Client: This site on the IS110 family transposase of Enemella evansiae mixes small hydrophobic side chains and acidic groups with proline-rich loops. How does a nanobody grip such a surface?

The target is: MMTTNHATPQDPTPVVAGVDTHQRTHHAVVLTETGVLLADREFPVSRAGYAALVDWVVGHGPITAIGVESTGSYGAGLTVHLLSAGIEVLEVSGQEKTTR

The starting nanobody is: QVQLVESGGGSVQAGGSLRLSCAASGSTSSIYIVGWFRQAPGKEREGVAALYTSSGTAYYANSVKGRFTVSLDNAKNTVYLQMNSLKPEDTALYYCAAKNRILYPILRPEYYDYWGQGTQVTVSA

Predicted complex (target, then binder):
């Protein structure tokens, strides 16, 4: 099946996000399905920061998945938050993209 | 379990307005997305609008963008669909539905877990 920059007939255009995790902040980017950067922003590492990150991503479009690129264990809190909200999380450890 | 009850349907002339309500009760803390759907005679149920309950961010089908607005009153556990500039093509049975996961697709009925009974909207020329 050919992938295109084409949303379903009824659905608004979705987004994906990628998060680079650090000790005190997480840096998030929002992309279209075709990889066009829409925005980026930093969030504090906290439950309020995780919620603000999700709200910010949703403001750009409905979420298909969030990739969490972990440096050590810094992404664990964010991952737990995202999974509890029913969001598909893609763990990224360098070259792998297939963890749920 | 979540219970959804729609209200506010009725008959109106083209160009008019109606506001639908979707009152939620039960285990509502697990609901992340509320959607509005409609089904016209002889057609399949289609997504109209959806709302992310945490932020109030809303998404719309292209056919209603600019005319319909969805909003949330957290204190009343009620989602509203304000329908302006109504057209005969908007005539349908309108449903609210709720989803306990933040997953795409957002306007596809098969991905929603809880459904109301529907409220009829009729728009005459």

Consultant: It has to combine close packing with hydrogen bonds. All structures and outcomes here are computed predictions, untested by experiment. Numbering is sequential along each chain, not by an antibody scheme. Substitutions are always in the binder, and each round starts from the best design so far, the baseline.

Client: The first round is Y59L+I106F+R108Y. Y59 in CDR2 hydrogen-bonds to target V58's backbone, while I106 and R108 in CDR3 hold target D11 by a backbone hydrogen bond and a salt bridge. Improvement or regression?

Consultant: A large predicted regression, with no reliable pose. Losing Y59's hydroxyl and R108's charge may both contribute.

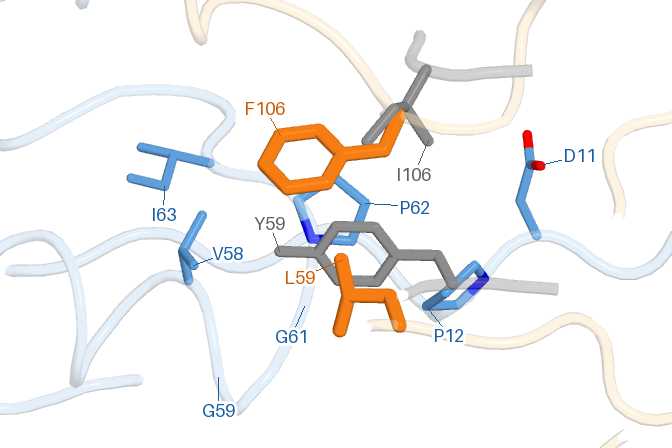
Y59L and I106F near target D11, P12, V58 and P62, with old side chains gray, new ones orange and target residues blue. Here and below, any dashes link polar atoms that lie close in one sampled model; some don't hold up in repeat predictions, and the text doesn't count them.

Client: P105 only grazes target D11. Does P105Y sacrifice binding strength?

Consultant: Yes, predicted strength falls sharply, and the pose is uncertain. Proline restricts the backbone, so it may matter for shaping CDR3.

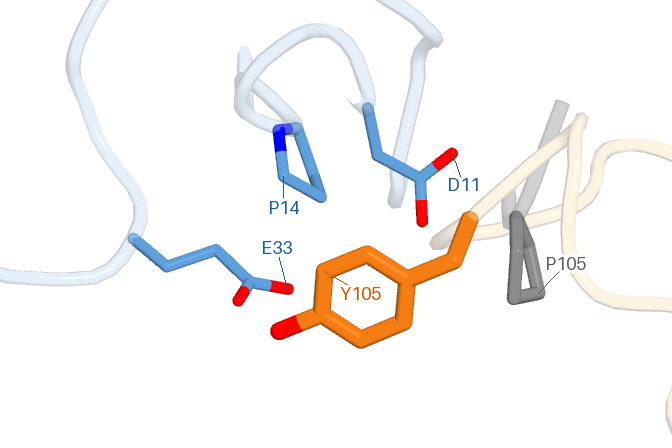
P105Y near target D11, P14 and E33.

Client: P105G+L107F also changes L107, which lies against target D11 and P12. A stronger or weaker candidate?

Consultant: Weaker, it seems, with no dependable modelled complex. Glycine may loosen the loop, though phenylalanine's share is unknown.

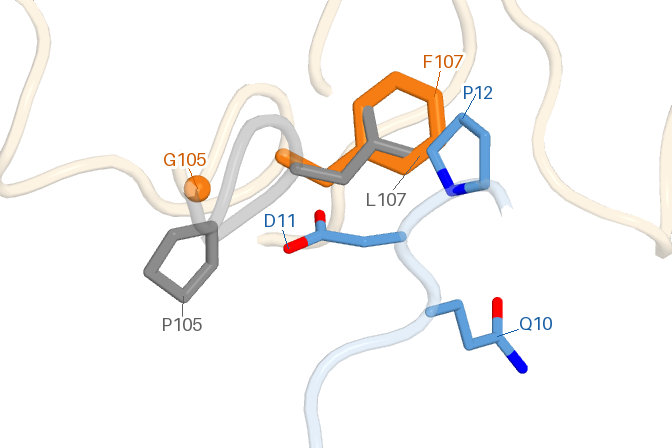
P105G and L107F near target Q10, D11 and P12.

Client: Y52 rests on target V54 and V58, and R108 pairs with target D11. Would Y52F+R108Y make the binder better?

Consultant: Probably not; it is predicted to be far worse and cannot be placed reliably. Removing either the hydroxyl or the charge could be responsible.

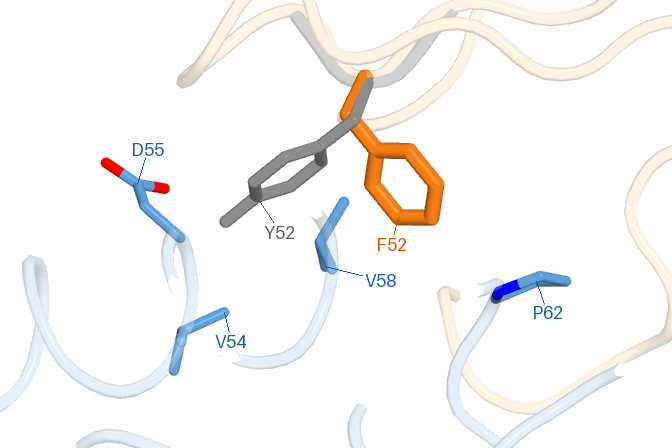
Y52F, laid onto the earlier pose, near target V54, D55 and V58.

Client: L107, besides its packing, bonds through its backbone to target D11. Is L107Y an improvement or a regression?

Consultant: A predicted improvement, and the new baseline. Tyrosine keeps those contacts and adds target Q10, so the larger ring probably covers more of that loop.

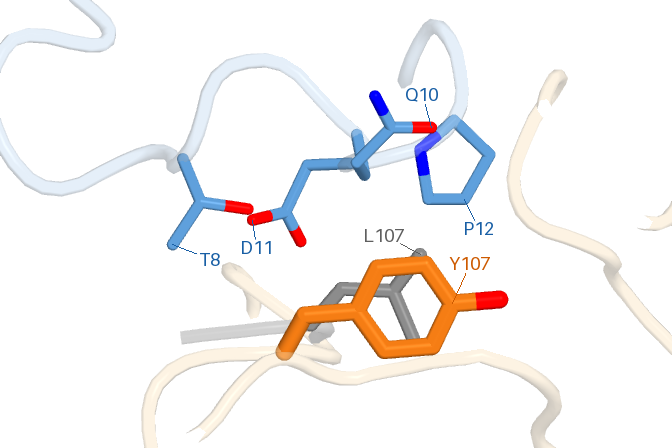
L107Y near target T8, Q10, D11 and P12.

Client: In this baseline, P105 meets target H6 and A7, Y59 still bonds to target V58, and Y107 covers target Q10 to P12. Does Y59F+P105K+Y107H sacrifice strength?

Consultant: Yes, a great deal is predicted to go, and no clear pose emerges. A missing hydroxyl, a freer backbone and a smaller ring are all plausible causes.

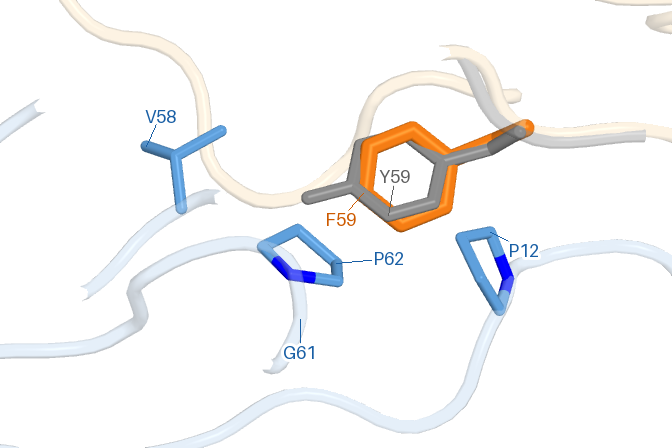
Y59F, laid onto the earlier pose, near target P12, V58, G61 and P62.

Client: Y32K+P105R+Y107L changes the same two CDR3 positions, plus Y32 in CDR1, which leans on target A85. Stronger or weaker?

Consultant: Much weaker, by prediction, with no trustworthy pose. It undoes the favorable tyrosine at 107 and removes the proline, so lysine's own effect is hidden.

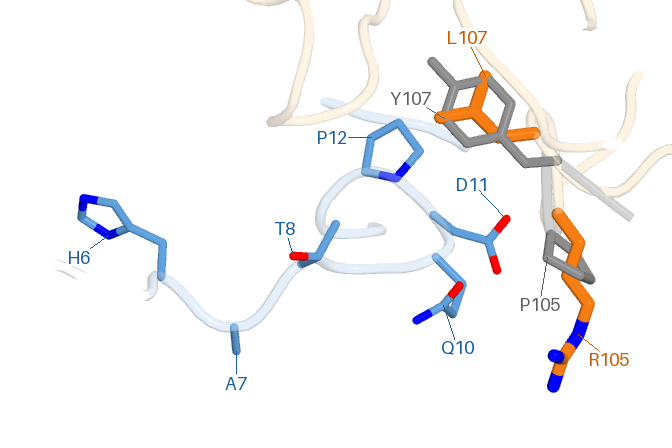
Y107L and P105R near target H6, A7, Q10 and D11.

Client: I102 sits against target A85 and I87, with a backbone-to-backbone hydrogen bond to the former, while L103 brushes target G86. Would I102L+L103A make the binder better?

Consultant: Probably not; the prediction is far worse, and the placement is unresolved. Different branching at 102 or lost bulk at 103 might disturb the loop's fit.

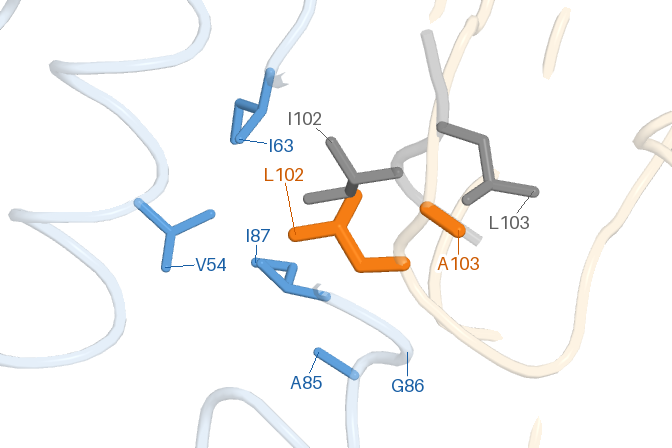
I102L and L103A near target A85, G86 and I87.

Client: N100 has no consistent contact with the target. Is N100P an improvement or a regression?

Consultant: A large computed regression. The proline just skims target A85, which doesn't explain the loss. It may force an unsuitable backbone shape on CDR3.

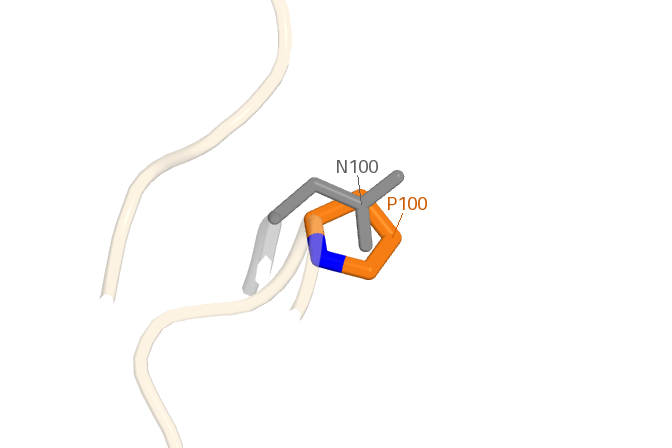
N100P, with no target residue close enough to be drawn.

Client: N100P+L103A adds the trimming of L103, beside target G86. Does that sacrifice strength?

Consultant: Yes, predicted strength drops. P100 makes no lasting contact, A103 grazes target I63 and G86, and binder I106 loses its backbone bond to target D11. That suggests a shift transmitted along the loop.

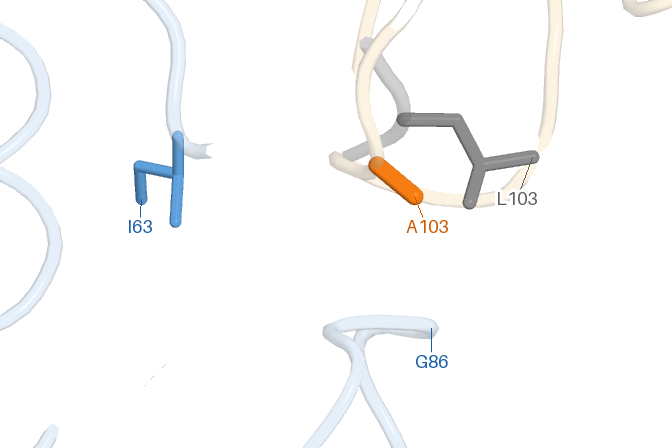
L103A near target I63 and G86.

Client: Y52 and T57 both press on target V58, and P105 on target H6 and A7. Is Y52E+T57I+P105H a stronger or weaker candidate?

Consultant: Far weaker, it seems, with no settled pose in the prediction. Glutamate probably suits neither hydrophobic V58 nor acidic D55 on the target, but the other substitutions could also hurt.

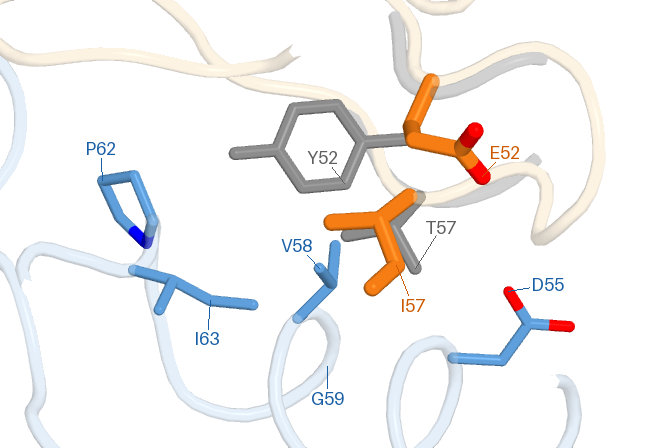
Y52E and T57I, laid onto the earlier pose, near target D55 and V58.

Client: Y59 lies on target P12, G61 and P62, I102 on target A85 and I87, and R108 now on target H6 and T8. Would Y59W+I102F+R108Y make the binder better?

Consultant: Probably not; it is modelled as much worse, without a credible pose. Three bulky aromatic replacements may crowd the interface.

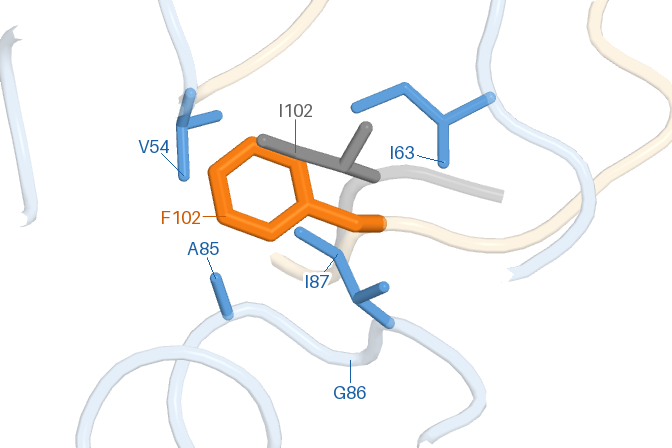
I102F, laid onto the earlier pose, near target V54, I63, A85 and I87.

Client: What about L103A alone, given how lightly L103 touches target G86? Improvement or regression?

Consultant: A large predicted regression, leaving the pose in doubt. So faint a contact explains neither that nor why the pairing with N100P loses less.

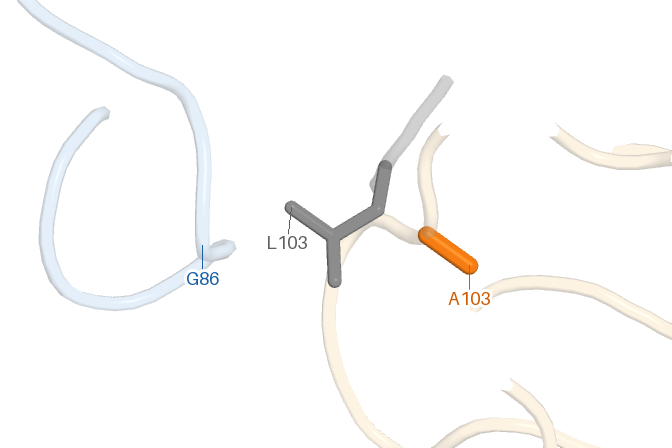
L103A, laid onto the earlier pose, near target G86.

Client: Does P105K alone, replacing the ring against target H6 and A7, sacrifice strength?

Consultant: Yes, the expected loss is large, and no firm pose remains. Lysine and tyrosine each fare badly here despite their different chemistry, which points toward a need for proline's geometry.

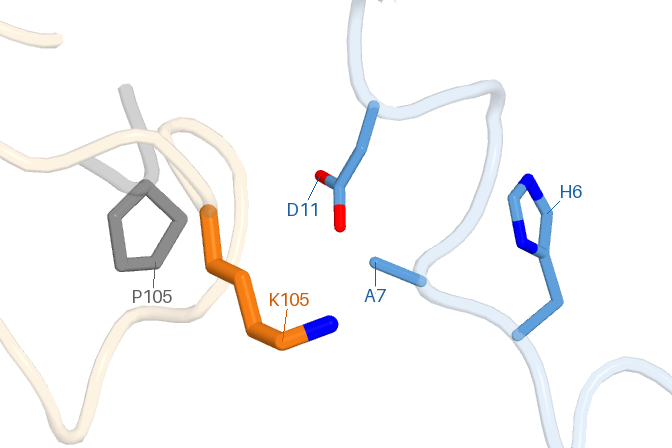
P105K near target H6, A7 and D11.

Client: Y32 and I102 both contact target A85, and I102 also meets target I87. Would Y32I+I102M be stronger or weaker?

Consultant: Stronger, by prediction, and it becomes the baseline. I32 hardly reaches target A85, whereas M102 keeps the backbone bond and nestles against target V58, I63 and I87. Flexible methionine may reach further into this hydrophobic patch, though the pair shares the credit.

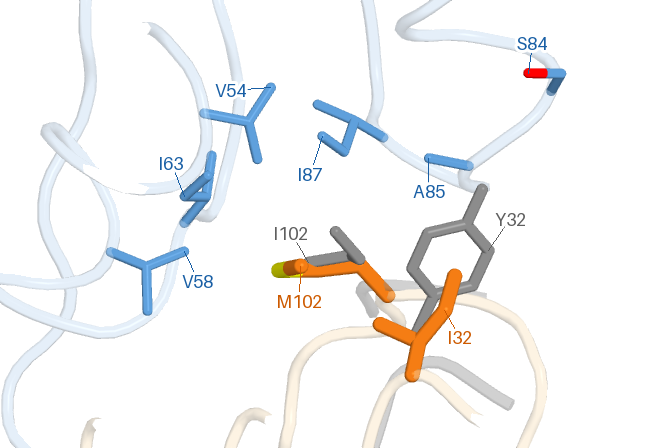
Y32I and I102M near target V58, I63, A85 and I87.

Client: Y52 now hydrogen-bonds to target D55 as well as touching target V58. Would Y52F make the binder better?

Consultant: Probably not; it looks far worse in the prediction, with no reliable placement. Only the hydroxyl is removed, so its polarity or hydrogen bonding seems important in this baseline.

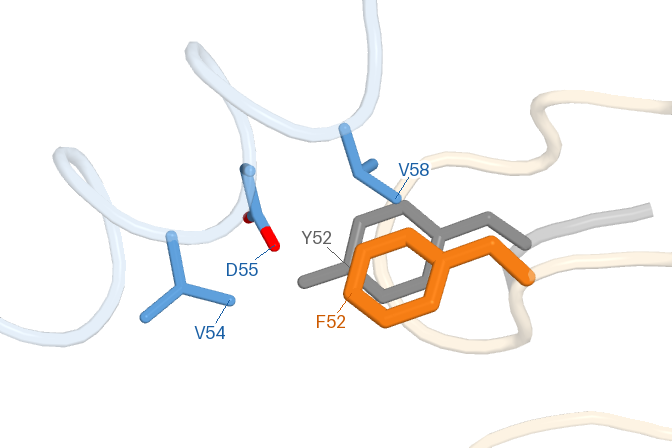
Y52F near target V54, D55 and V58.

Client: M102 occupies the hydrophobic patch, P105 touches target H6 and A7, and I106 rests on target P12. Is M102I+P105Y+I106G an improvement or a regression?

Consultant: A large predicted regression, with the complex poorly defined. Removing proline and placing glycine next door could slacken CDR3, while packing is probably lost too.

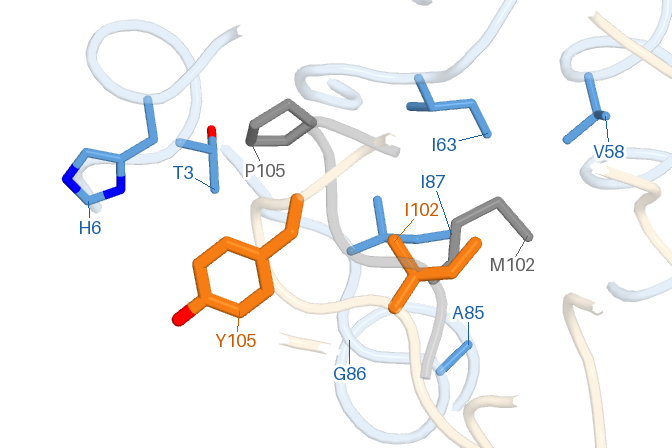
M102I and P105Y, laid onto the earlier pose, near target H6, V58, I63 and I87.

Client: I32 grazes target A85, L103 now sits against target G86, and Y111 has no stable target contact. Does I32Y+L103A+Y111D sacrifice strength?

Consultant: No, predicted strength improves, making this the baseline. Y32 packs against target A85 again, A103 skims target I63 and G86, and D111 makes no steady contact. Binder Y59 gains a hydrogen bond to target G61's backbone, and binder Y104 a backbone-to-backbone bond with target I63. Meanwhile M102 trades target V58 for A85, and Y52 lets go of target D55.

The loops seem to settle differently. L103A alone is harmful in an earlier baseline, so its effect may depend on its surroundings, and no single substitution can claim this gain.

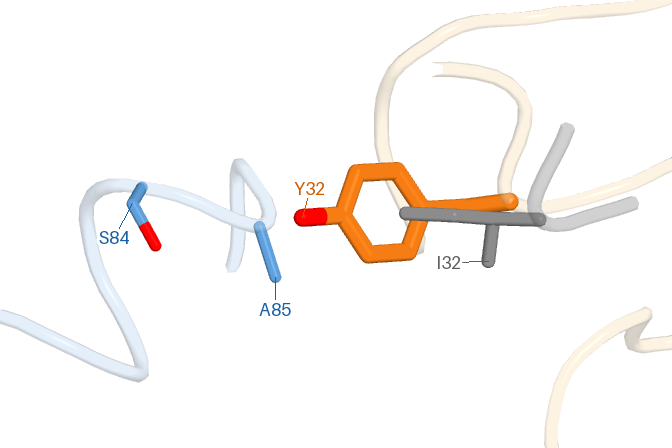
I32Y near target S84 and A85.

Client: M102 now contacts target V54, A85 and I87, and Y107 still covers target Q10 to P12. Is M102I+Y107L stronger or weaker?

Consultant: Weaker, the prediction suggests. Both backbone bonds survive, but I102 misses target V54 and L107 misses target Q10. Binder Y59 and Y104 lose their bonds to target G61 and P12 respectively, although Y52 regains target D55. The longer side chains probably fill the site better.

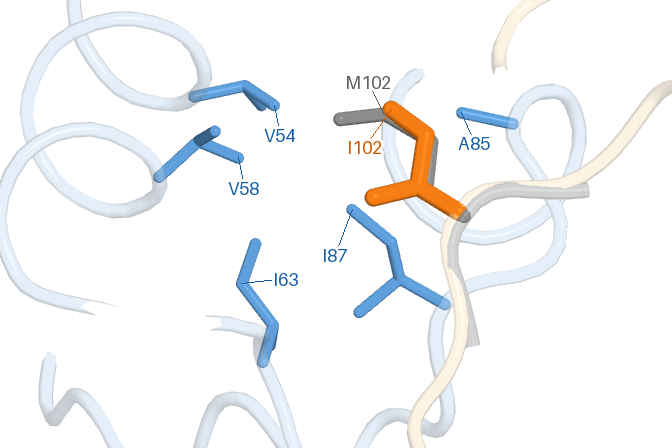
M102I near target V54, I63, A85 and I87.

Client: Which design is best overall?

Consultant: The one carrying I102M+L103A+L107Y+Y111D, which is predicted to bind far better than the start and has a confidently modelled interface.

Its sequence is: QVQLVESGGGSVQAGGSLRLSCAASGSTSSIYIVGWFRQAPGKEREGVAALYTSSGTAYYANSVKGRFTVSLDNAKNTVYLQMNSLKPEDTALYYCAAKNRMAYPIYRPEDYDYWGQGTQVTVSA

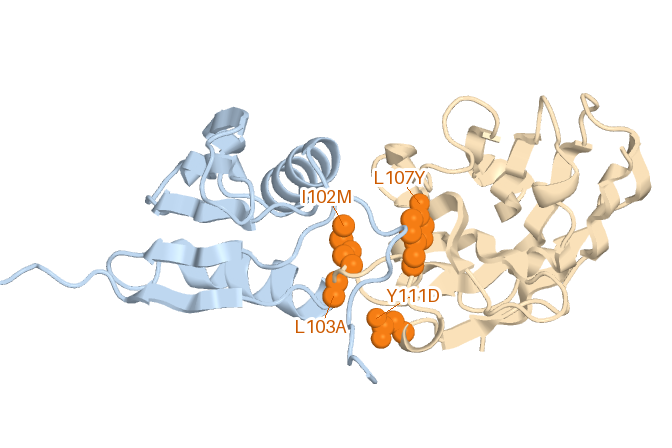
The whole final complex, with the target pale blue, the binder pale orange and side chains that differ from the start as orange spheres.

Client: So what does this target want from a binder?

Consultant: The predictions favor a CDR3 that combines backbone hydrogen bonds with broad packing. That means tyrosine at 107 over target Q10 to P12, and the backbones of 106 and 107 bonded to target D11. At 102 they lean toward a flexible hydrophobic side chain, such as methionine, against target V54, A85 and I87. Binder Y104 spans target P14, P62 and T64, though no substitution probes it.

In CDR2 they favor keeping tyrosine at 52 against target V58, and at 59, where it bonds to the target's backbone. Binder S54 supplies a small polar partner for target D55.

They argue against replacing P105, putting proline at 100 or removing Y52's hydroxyl. Every combination that changes Y59 or R108 also fares badly, though neither is changed alone. A103 and D111 are supported only together, in the final design's setting, so even positions with little target contact deserve care.